# Interface mutations in a minibinder against S100-A13

The target is S100-A13, a small calcium-binding protein of the EF-hand family. Its site is a largely hydrophobic surface formed by its N-terminal and C-terminal helices, bordered by a basic loop and other charged side chains. The binder is a 64-residue minibinder with three helices. All structures and binding effects described here are computational predictions, not experimental measurements.

Target sequence: MAAEPLTELETAIETVVTTFFTFAGREGRKGSLSINEFKELATQQLPHLLKDVGSLDEKMKSLDVNQDSKLKFNEYWRLIGELAKEIRKEKALEIRKK

Starting binder sequence: SSSEEEAMALRVVRLAIAIVESRRDAAPDEDKDDYEEVIDELREYEKDKDEPLEFYEFILAIAS

The two are predicted to dock like this:
Amino acid sequence: MAAEPLTELETAIETVVTTFFTFAGREGRKGSLSINEFKELATQQLPHLLKDVGSLDEKMKSLDVNQDSKLKFNEYWRLIGELAKEIRKEKALEIRKK
Amino acid sequence: SSSEEEAMALRVVRLAIAIVESRRDAAPDEDKDDYEEVIDELREYEKDKDEPLEFYEFILAIAS
């Protein structure tokens, strides 16, 4: 680990990475999220950006490129990117209303 | 510009790799292969210029 402290932006990146590993591996390998682990992550960490559990099943299928019923880190990272685009759009609209 | 965004996106991917490498080094031997798999996935992102841009858009949303 580098001796210099991470910037606020770098800390956010670290948080995204460590959040994945907080839930991955609870019932399987630490390199991927099962459907149950994905649902727990979404419910506990992203409750305002993701919909109910039923939608999470469809979301998982759309993200699961190799169709092995597990979400790899790169697929999780892509989900975060999609949500970030939605947050940016919401902020732009909020500014216009003020 | 697009090239500046690509350069930043690549640096973000490289930071993510470094973070996972640190966790791999601290992990029990039985878990190291799982972390290596994640590292391998991120290194594939380095080779695909479109994927790093997705990371950069994430960072813009978080930082804004």
């Amino acid at each position: 680990m580098a001796a210099e402290p991470l910037t606020e932006l770098e800390t956010a990146i670290e948080t995204v990475v460590t959040t994945f590993f907080t839930f991955a591996g609870r019932e399987g390998r630490k390199g991927s999220l099962s459907i149950n682990e994905f649902k727990e992550l979404a419910t506990q960490q992203l409750p305002h950006l993701l919909k109910d559990v039923g939608s999470l099943d469809e979301k998982m299928k759309s993200l699961d490129v190799n169709q092995d019923s597990k979400l790899k880190f790169n697929e999780y990272w892509r989900l975060i990117g999609e949500l970030a685009k939605e947050i940016r759009k919401e902020k732009a609209l909020e500014i216009r209303k003020k | 510009s697009s090239s500046e965004e690509e350069a930043m996106a690549l640096r973000v991917v490289r930071l993510a790799i470094a973070i996972v490498e640190s966790r791999r080094d601290a992990a029990p031997d039985e878990d190291k292969d799982d972390y290596e798999e994640v590292i391998d996935e991120l290194r594939e992102y380095e080779k695909d210029k479109d994927e790093p841009l997705e990371f950069y858009e994430f960072i813009l949303a978080i930082a804004s």

In the starting model, binder helix 1 lays V12, L15, I19, V20 and R23 along the target's N-terminal helix, from E10 to F21. Binder helix 2 pairs D34 and E37 with target R29, sets V38 between target F21 and F73, and reaches target N74 through E41 and Y45. Binder helix 3 places F55 on target W77, F58 on target V16, I80 and A84, and I59 on target L9 and I13.

All mutations are in the binder. Each variant is built from and compared with the parent, meaning the best design so far, and its mutations carry forward only if it becomes the new parent.

## The rim and the target's basic loop

Variant 1, E51K, is predicted to leave binding about the same and is not kept. Binder E51, in helix 3, has no lasting contact with the target, and the lysine only grazes target W77. Binder A61 gains contacts with target I87 and K91 elsewhere. The charge reversal probably matters little here because neither side chain engages the target closely.

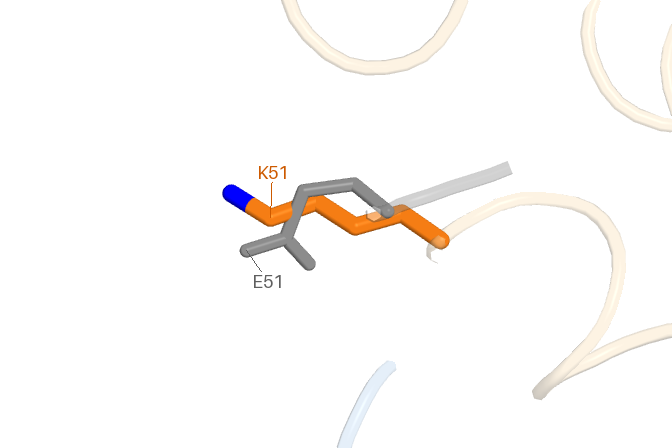
E51K is shown with the old side chain in gray and the new one in orange; target residues, blue in close-ups, are too distant to be drawn here. Each close-up shows one of several predicted models, with close polar atoms joined by dashes; the text follows the consensus of the predictions, so the two can differ.

Variant 2 combines I19Q, V20L, D34Q and Y35F and is predicted to diminish binding. In the parent, I19 lies on target I13, E14 and V17, V20 and Y35 meet target F21, and D34 forms a salt bridge with target R29. The variant cannot be placed reliably, so its own contacts are unknown. Glutamine would bring a polar group to a mostly nonpolar patch at position 19 and remove a complementary charge at 34, but neither effect is isolated.

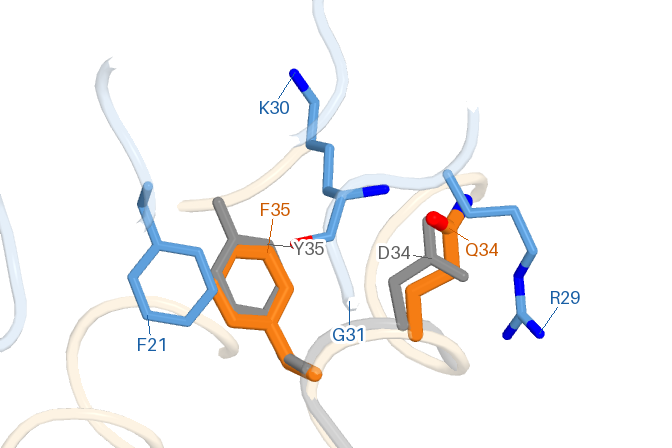
D34Q and Y35F are overlaid on the parent's pose beside target F21, R29, K30 and G31.

For variant 3, with D31Q, D33Y, L42Y and E57Q, the predicted effect is negative. The parent's D31 and D33 lie near target K30 and R29, its L42 rests on target F73, and its E57 pairs with target K85. No dependable binding mode emerges for the variant. Losing acidic groups near basic target residues may contribute, as may crowding of F73 by the larger, more polar tyrosine.

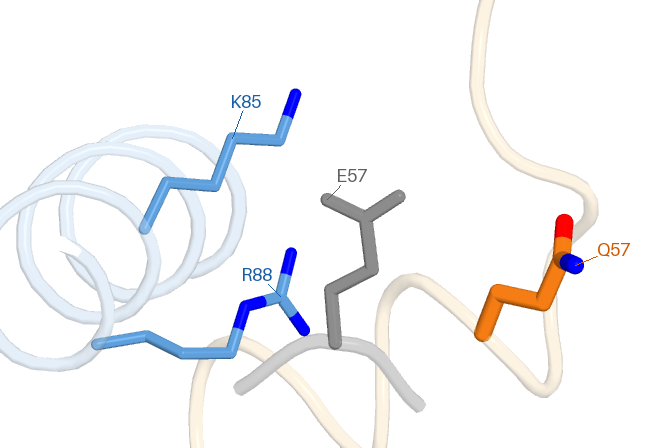
E57Q is superimposed on the parent's pose, with target K85 and R88.

S64F, variant 4, is predicted to be tolerated, without enough benefit to replace the parent. The binder's terminal serine brushes target K91, whereas F64 and A61 both hydrogen-bond to it through their backbones. Such bonds do not require an aromatic ring, which suggests that the added bulk finds little use.

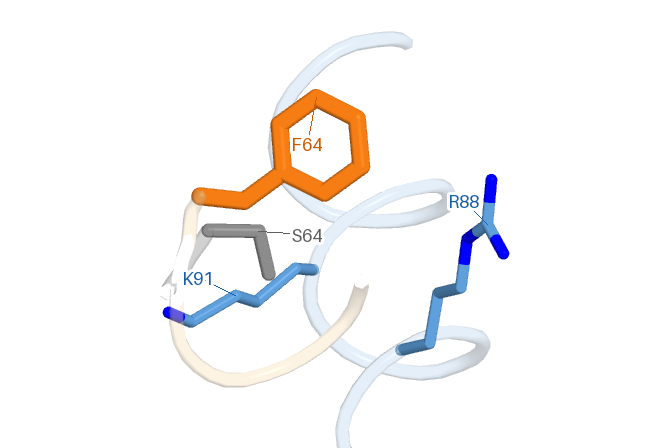
S64F is shown with target R88 and K91.

Variant 5, E37D, is about level with the parent by the score and is set aside. Aspartate keeps the charge but is one methylene shorter, and the salt bridge to target R29 disappears. Binder S64 meanwhile gains a hydrogen bond to target K91. The lost bridge appears dispensable, perhaps because binder D34 also pairs with R29.

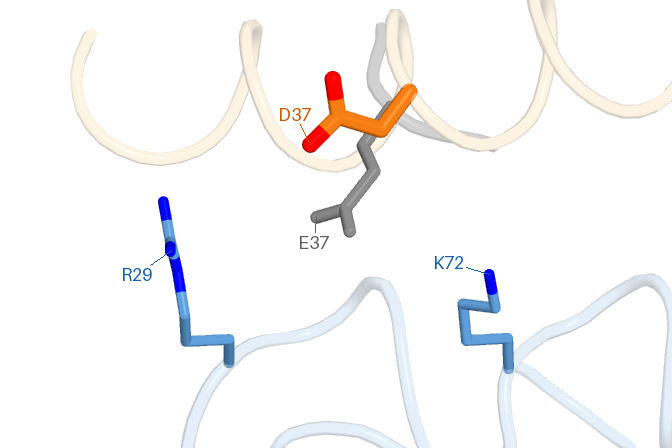
E37D is shown with target R29 and K72.

## The hydrophobic face and its borders

Variant 6 carries V38M, which is expected to hurt binding. The parent's valine sits against target F21 and F73, and with methionine the complex is no longer modelled with confidence. Because this mutation stands alone, the loss can be assigned to position 38. A compact, branched side chain probably fits between the aromatic rings better than a long, flexible one.

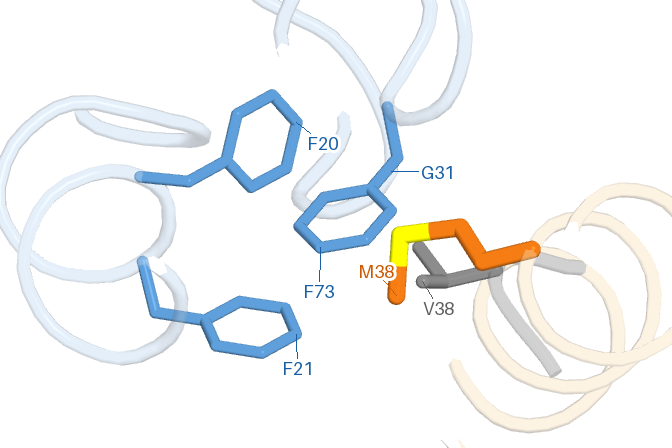
V38M is shown among target F20, F21, G31 and F73.

D33E, Y35W, L42I and F58W together make variant 7, which is predicted to be damaging. In the parent, D33 skims target R29, Y35 covers target F21 and K30, L42 meets target F73, and F58 nestles among target V16, I80 and A84. The variant's position on the target is uncertain. Tryptophan may be too large at 35 or 58, and β-branched isoleucine favors a helix less than leucine does, but these possibilities cannot be separated.

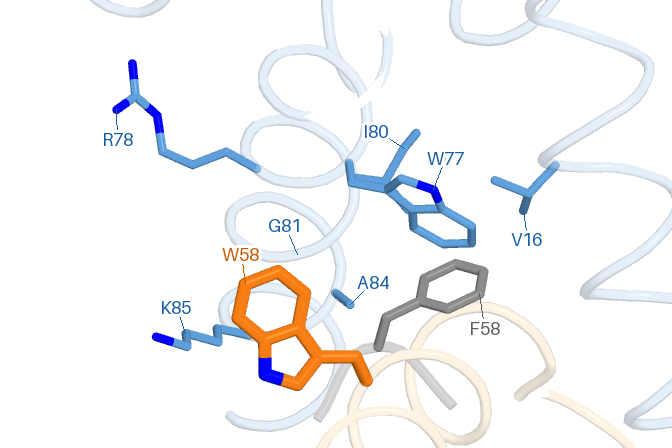
F58W is shown with nearby target residues, including V16, W77, I80 and A84.

Variant 8, comprising V12K, D34W, E54Y and S64E, is inferior by the score. The parent's E54 and S64 make only glancing contacts. Its V12, however, lies against target I13, and its D34 engages both target R29 and the backbone of target K30. With no trustworthy model of the new complex, plausible causes are a charge beside I13 and the loss of a carboxylate suited to the basic loop.

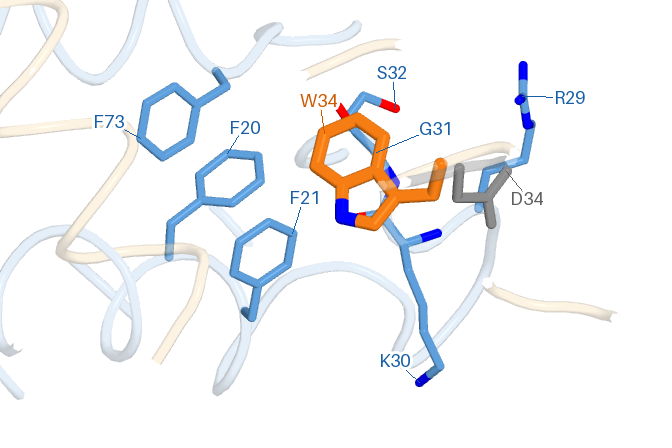
D34W is laid onto the parent's pose near target F21, R29, K30, G31 and F73.

Variant 9 introduces Y35R, L42V, Y45H and A61E, a set predicted to diminish binding. The original residues contact target F21 and K30, F73, N74 and A84, respectively, while their replacements cannot be located with confidence. Arginine at 35 would bring positive charge close to K30, and glutamate at 61 would put a charge against nonpolar A84. Either could be unfavorable, although neither is tested alone.

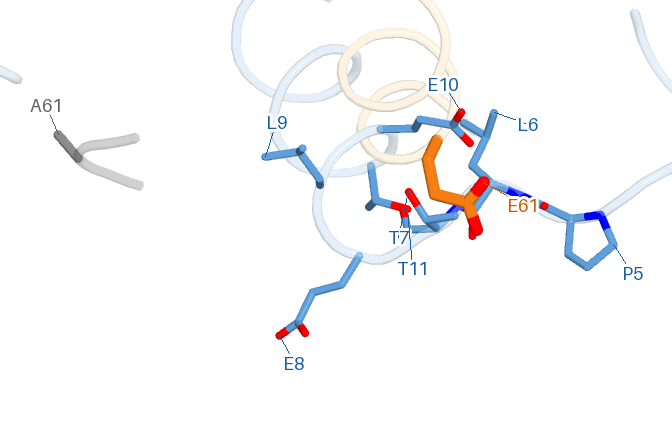
A61E is overlaid on the parent's pose, with target residues P5 through T11 drawn.

Little change in binding is expected from A61M, variant 10, and the parent stays in place. Alanine touches target A84, while the longer methionine reaches target I87. Elsewhere, binder L42 gains contact with target W77, and binder D34 loses its packing against target R29. The result looks like an exchange of contacts of similar value.

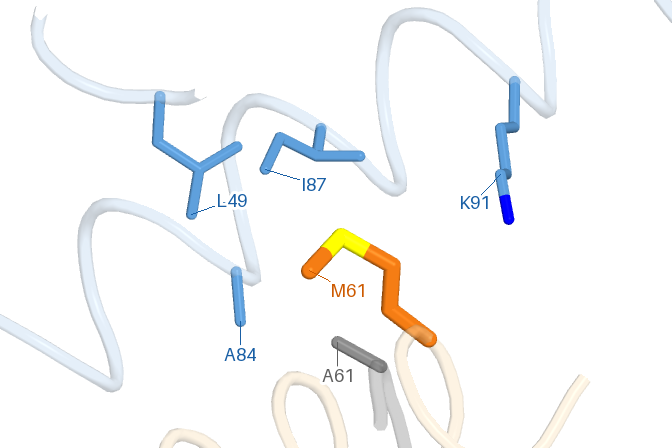
A61M is shown with target L49, A84, I87 and K91.

Variant 11 combines Y35L, E54R, F55M and I62L; it is predicted to be tolerated but is not carried forward. Binder L35 keeps the contact with target F21 while giving up K30, and binder M55 takes the place of phenylalanine on target W77. Binder L62 settles more closely on target A12, and position 54 loses its faint contact with target R78 and G81. Aromatic rings thus seem unnecessary at 35 and 55 in this combination, where both side chains remain hydrophobic.

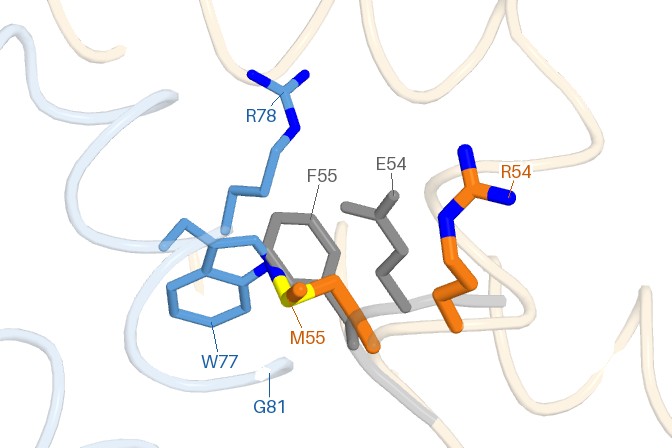
F55M and E54R are shown with target W77, R78 and G81.

The mutations of variant 12, I19K, V20Y, E41Y and F58I, are expected to hurt. They affect every binder helix: the parent's I19 and V20 line the target's N-terminal helix, its E41 hydrogen-bonds to the backbone of target F73 and N74, and its F58 spans target V16, I80 and A84. The modelling yields no reliable arrangement for the variant. A charge at 19, extra bulk at 20, the missing carboxylate at 41 or poorer filling at 58 could each contribute.

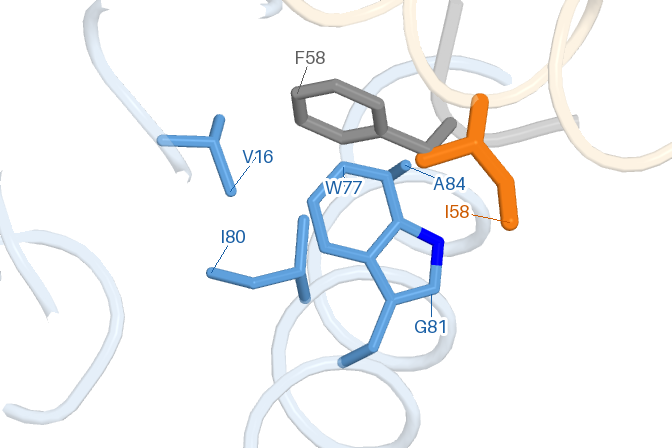
F58I is shown with target V16, W77, I80, G81 and A84.

For variant 13, I59L, the predicted effect is neutral, and the starting design remains the parent. Leucine preserves the contacts with target L9 and I13 and adds target A12. Binder L42 also gains target W77, while binder E57 stops packing against target K85. This patch appears to accept either branching pattern in an aliphatic side chain of this size.

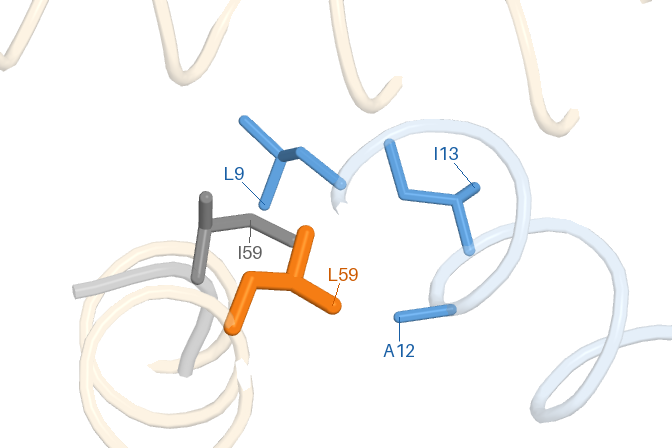
I59L is shown with target L9, A12 and I13.

## Along the target's N-terminal and C-terminal helices

Variant 14, Y45I, is predicted to boost binding and becomes the parent. The tyrosine in binder helix 2 lies against target N74 and hydrogen-bonds to its backbone, whereas isoleucine rests on target W77. The gain comes despite the loss of that bond and of packing between binder E57 and target K85. A likely reason is that nonpolar contact with the indole ring is worth more here than a hydrogen bond for which water can compete.

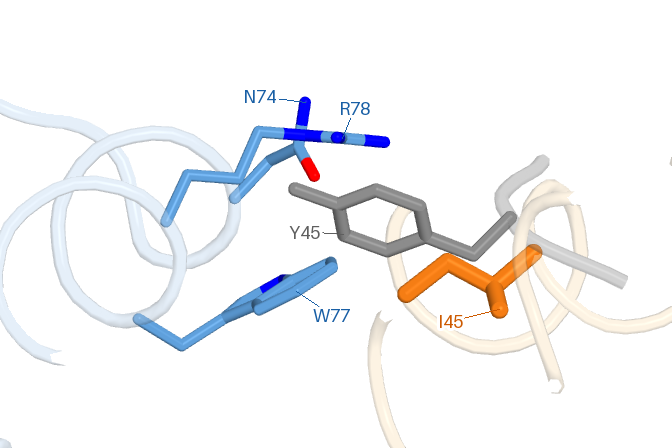
Y45I is shown with target N74, W77 and R78.

Variant 15 adds L15R, E51K, P52A and A61M and is far superior by the score, so it becomes the parent, with Y45I retained. Binder R15 stays on target I13 but drops the leucine's contact with target E10. Binder M61 sits against target A84, which alanine only grazes in the preceding parent. In that parent, E51 forms a salt bridge with target R78, a residue that K51 scarcely reaches. Position 52 has no persistent target contact before or after. Elsewhere, binder E41 gains hydrogen bonds with target N74 and loses the one to the backbone of target F73.

These contacts do not readily explain so large a gain. Closer packing at 61 may help, and replacing proline may alter the start of helix 3. E51K and A61M are each neutral alone in the starting design, so the benefit may come from L15R, from P52A or from mutations acting together.

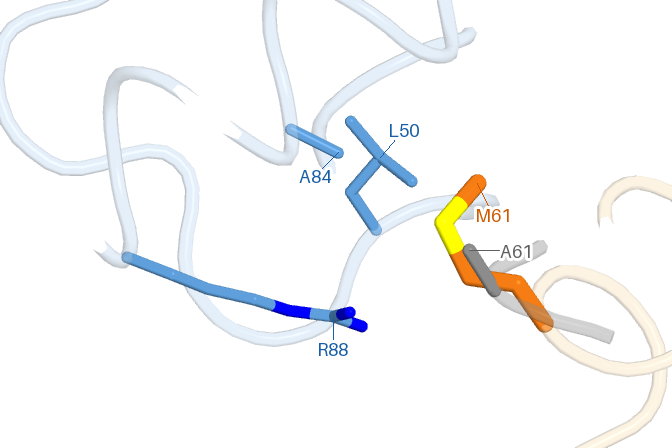
A61M is shown with target L50, A84 and R88.

With R15K, A16L, L42V and I45V, variant 16 is predicted to bind about as well as the parent and is not adopted. Binder K15 touches target E10 as well as I13, and L16 lies against target I13 and F73, where alanine only skims I13 and V17. Binder V42 still meets target F73, but V45 largely withdraws from target N74 and W77, both contacted by I45 in this parent. Binder R23 gains a salt bridge to target E14, while it and binder V20 leave target F21. Gains and losses plausibly cancel.

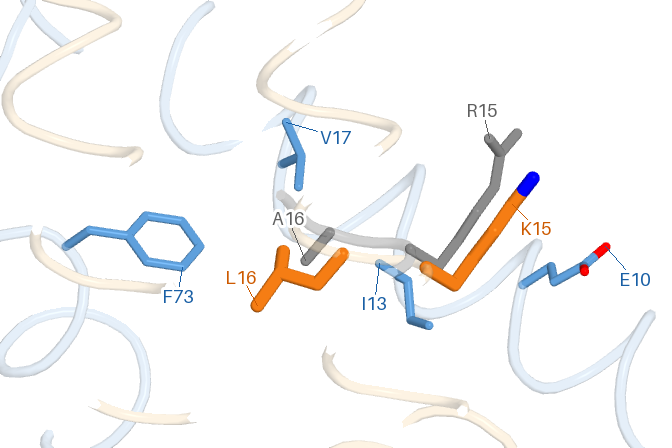
A16L and R15K are shown with target E10, I13, V17 and F73.

Variant 17, made of A16N, E54D, F58V and I59Y, is predicted to be severely damaging and is discarded. The parent's F58 fills the space among target V16, W77, I80 and G81, but valine reaches only W77 and R78. Tyrosine at binder position 59 keeps target L9 and I13 while trading A12 and V16 for W77. Binder D54 retains the salt bridge to target R78 but leaves W77, which the polar binder N16 now touches. The pattern suggests that the binder shifts and covers the nonpolar surface around target V16 less well, although no single mutation can be blamed.

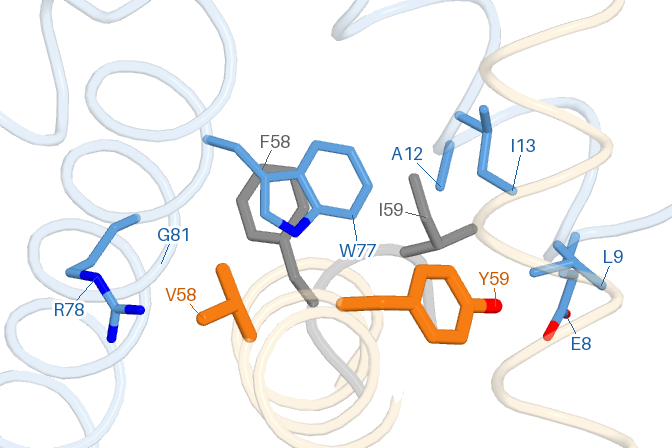
I59Y and F58V are shown with target residues including L9, A12, I13, W77 and R78.

For variant 18, carrying V38I, E41M, F55Y and M61E, the predicted effect is strongly negative, and the parent is retained. Binder I38 keeps target F21 and F73 but loses F20. Binder M41 still lies along target K72, F73 and N74, without the glutamate's hydrogen bonds. Binder Y55 adds hydrogen bonds with target N74 and W77, and binder E61 leaves target A84 for K85 and a salt bridge with R88. Binder I45 also loses target N74 and W77, as binder V12 and A16 move onto W77. The new polar contacts apparently fail to compensate for the disturbed seating of helix 2.

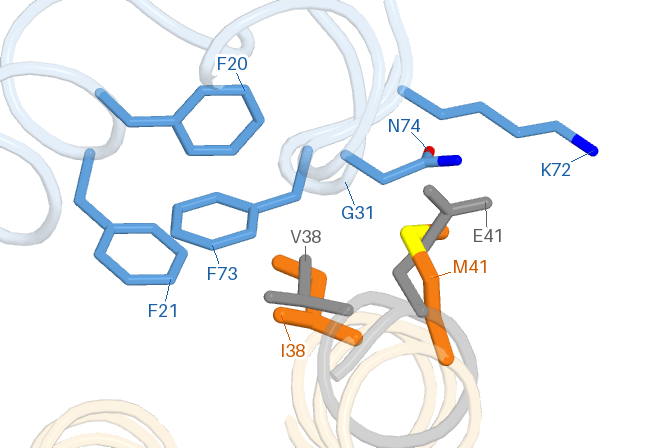
E41M and V38I are shown with target F20, F21, G31, K72, F73 and N74.

## The interface as a whole

The best design overall is variant 15, which differs from the start by L15R, Y45I, E51K, P52A and A61M. It is far superior to the starting design by the score, and its interface is modelled with confidence.

Final binder sequence: SSSEEEAMALRVVRRAIAIVESRRDAAPDEDKDDYEEVIDELREIEKDKDKALEFYEFILMIAS

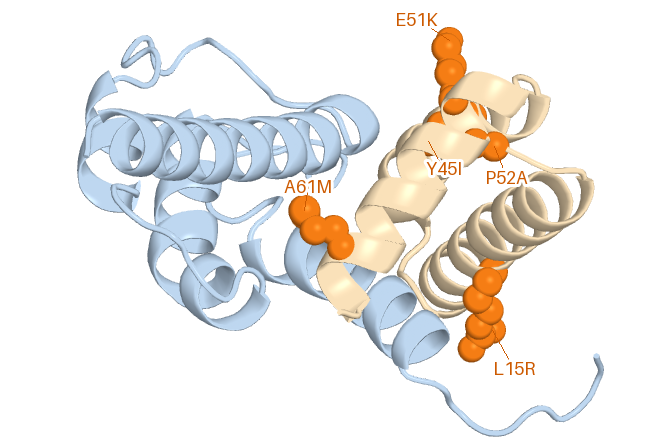
The final complex is shown with the target in pale blue, the binder in pale orange and the side chains that differ from the start as orange spheres.

The predictions favor a binder that covers the target's hydrophobic face with nonpolar side chains of closely matched size. The clearest evidence comes from single mutations: valine is preferred to methionine at binder position 38, against target F20, F21 and F73, and isoleucine to tyrosine at 45, beside target W77. Contacts and combined mutations also support phenylalanine at 58, isoleucine or leucine at 59, and nonpolar residues at 12, 19, 20 and 42. Binder positions 35 and 55 appear to accept either aromatic or aliphatic residues, and methionine suits 61.

Around this core, the predictions favor keeping binder D34 at the loop containing target R29 and K30, and binder E41 at target N74, although neither is mutated alone. The salt bridge from binder E37 and the side chain at 64 seem to matter little. Besides methionine at 38, the changes to avoid are those seen only in unfavorable combinations, notably polar or charged residues at 12 and 19, glutamate at 61, larger or smaller side chains at 58, tyrosine at 59, and loss of the carboxylates at 34 and 41.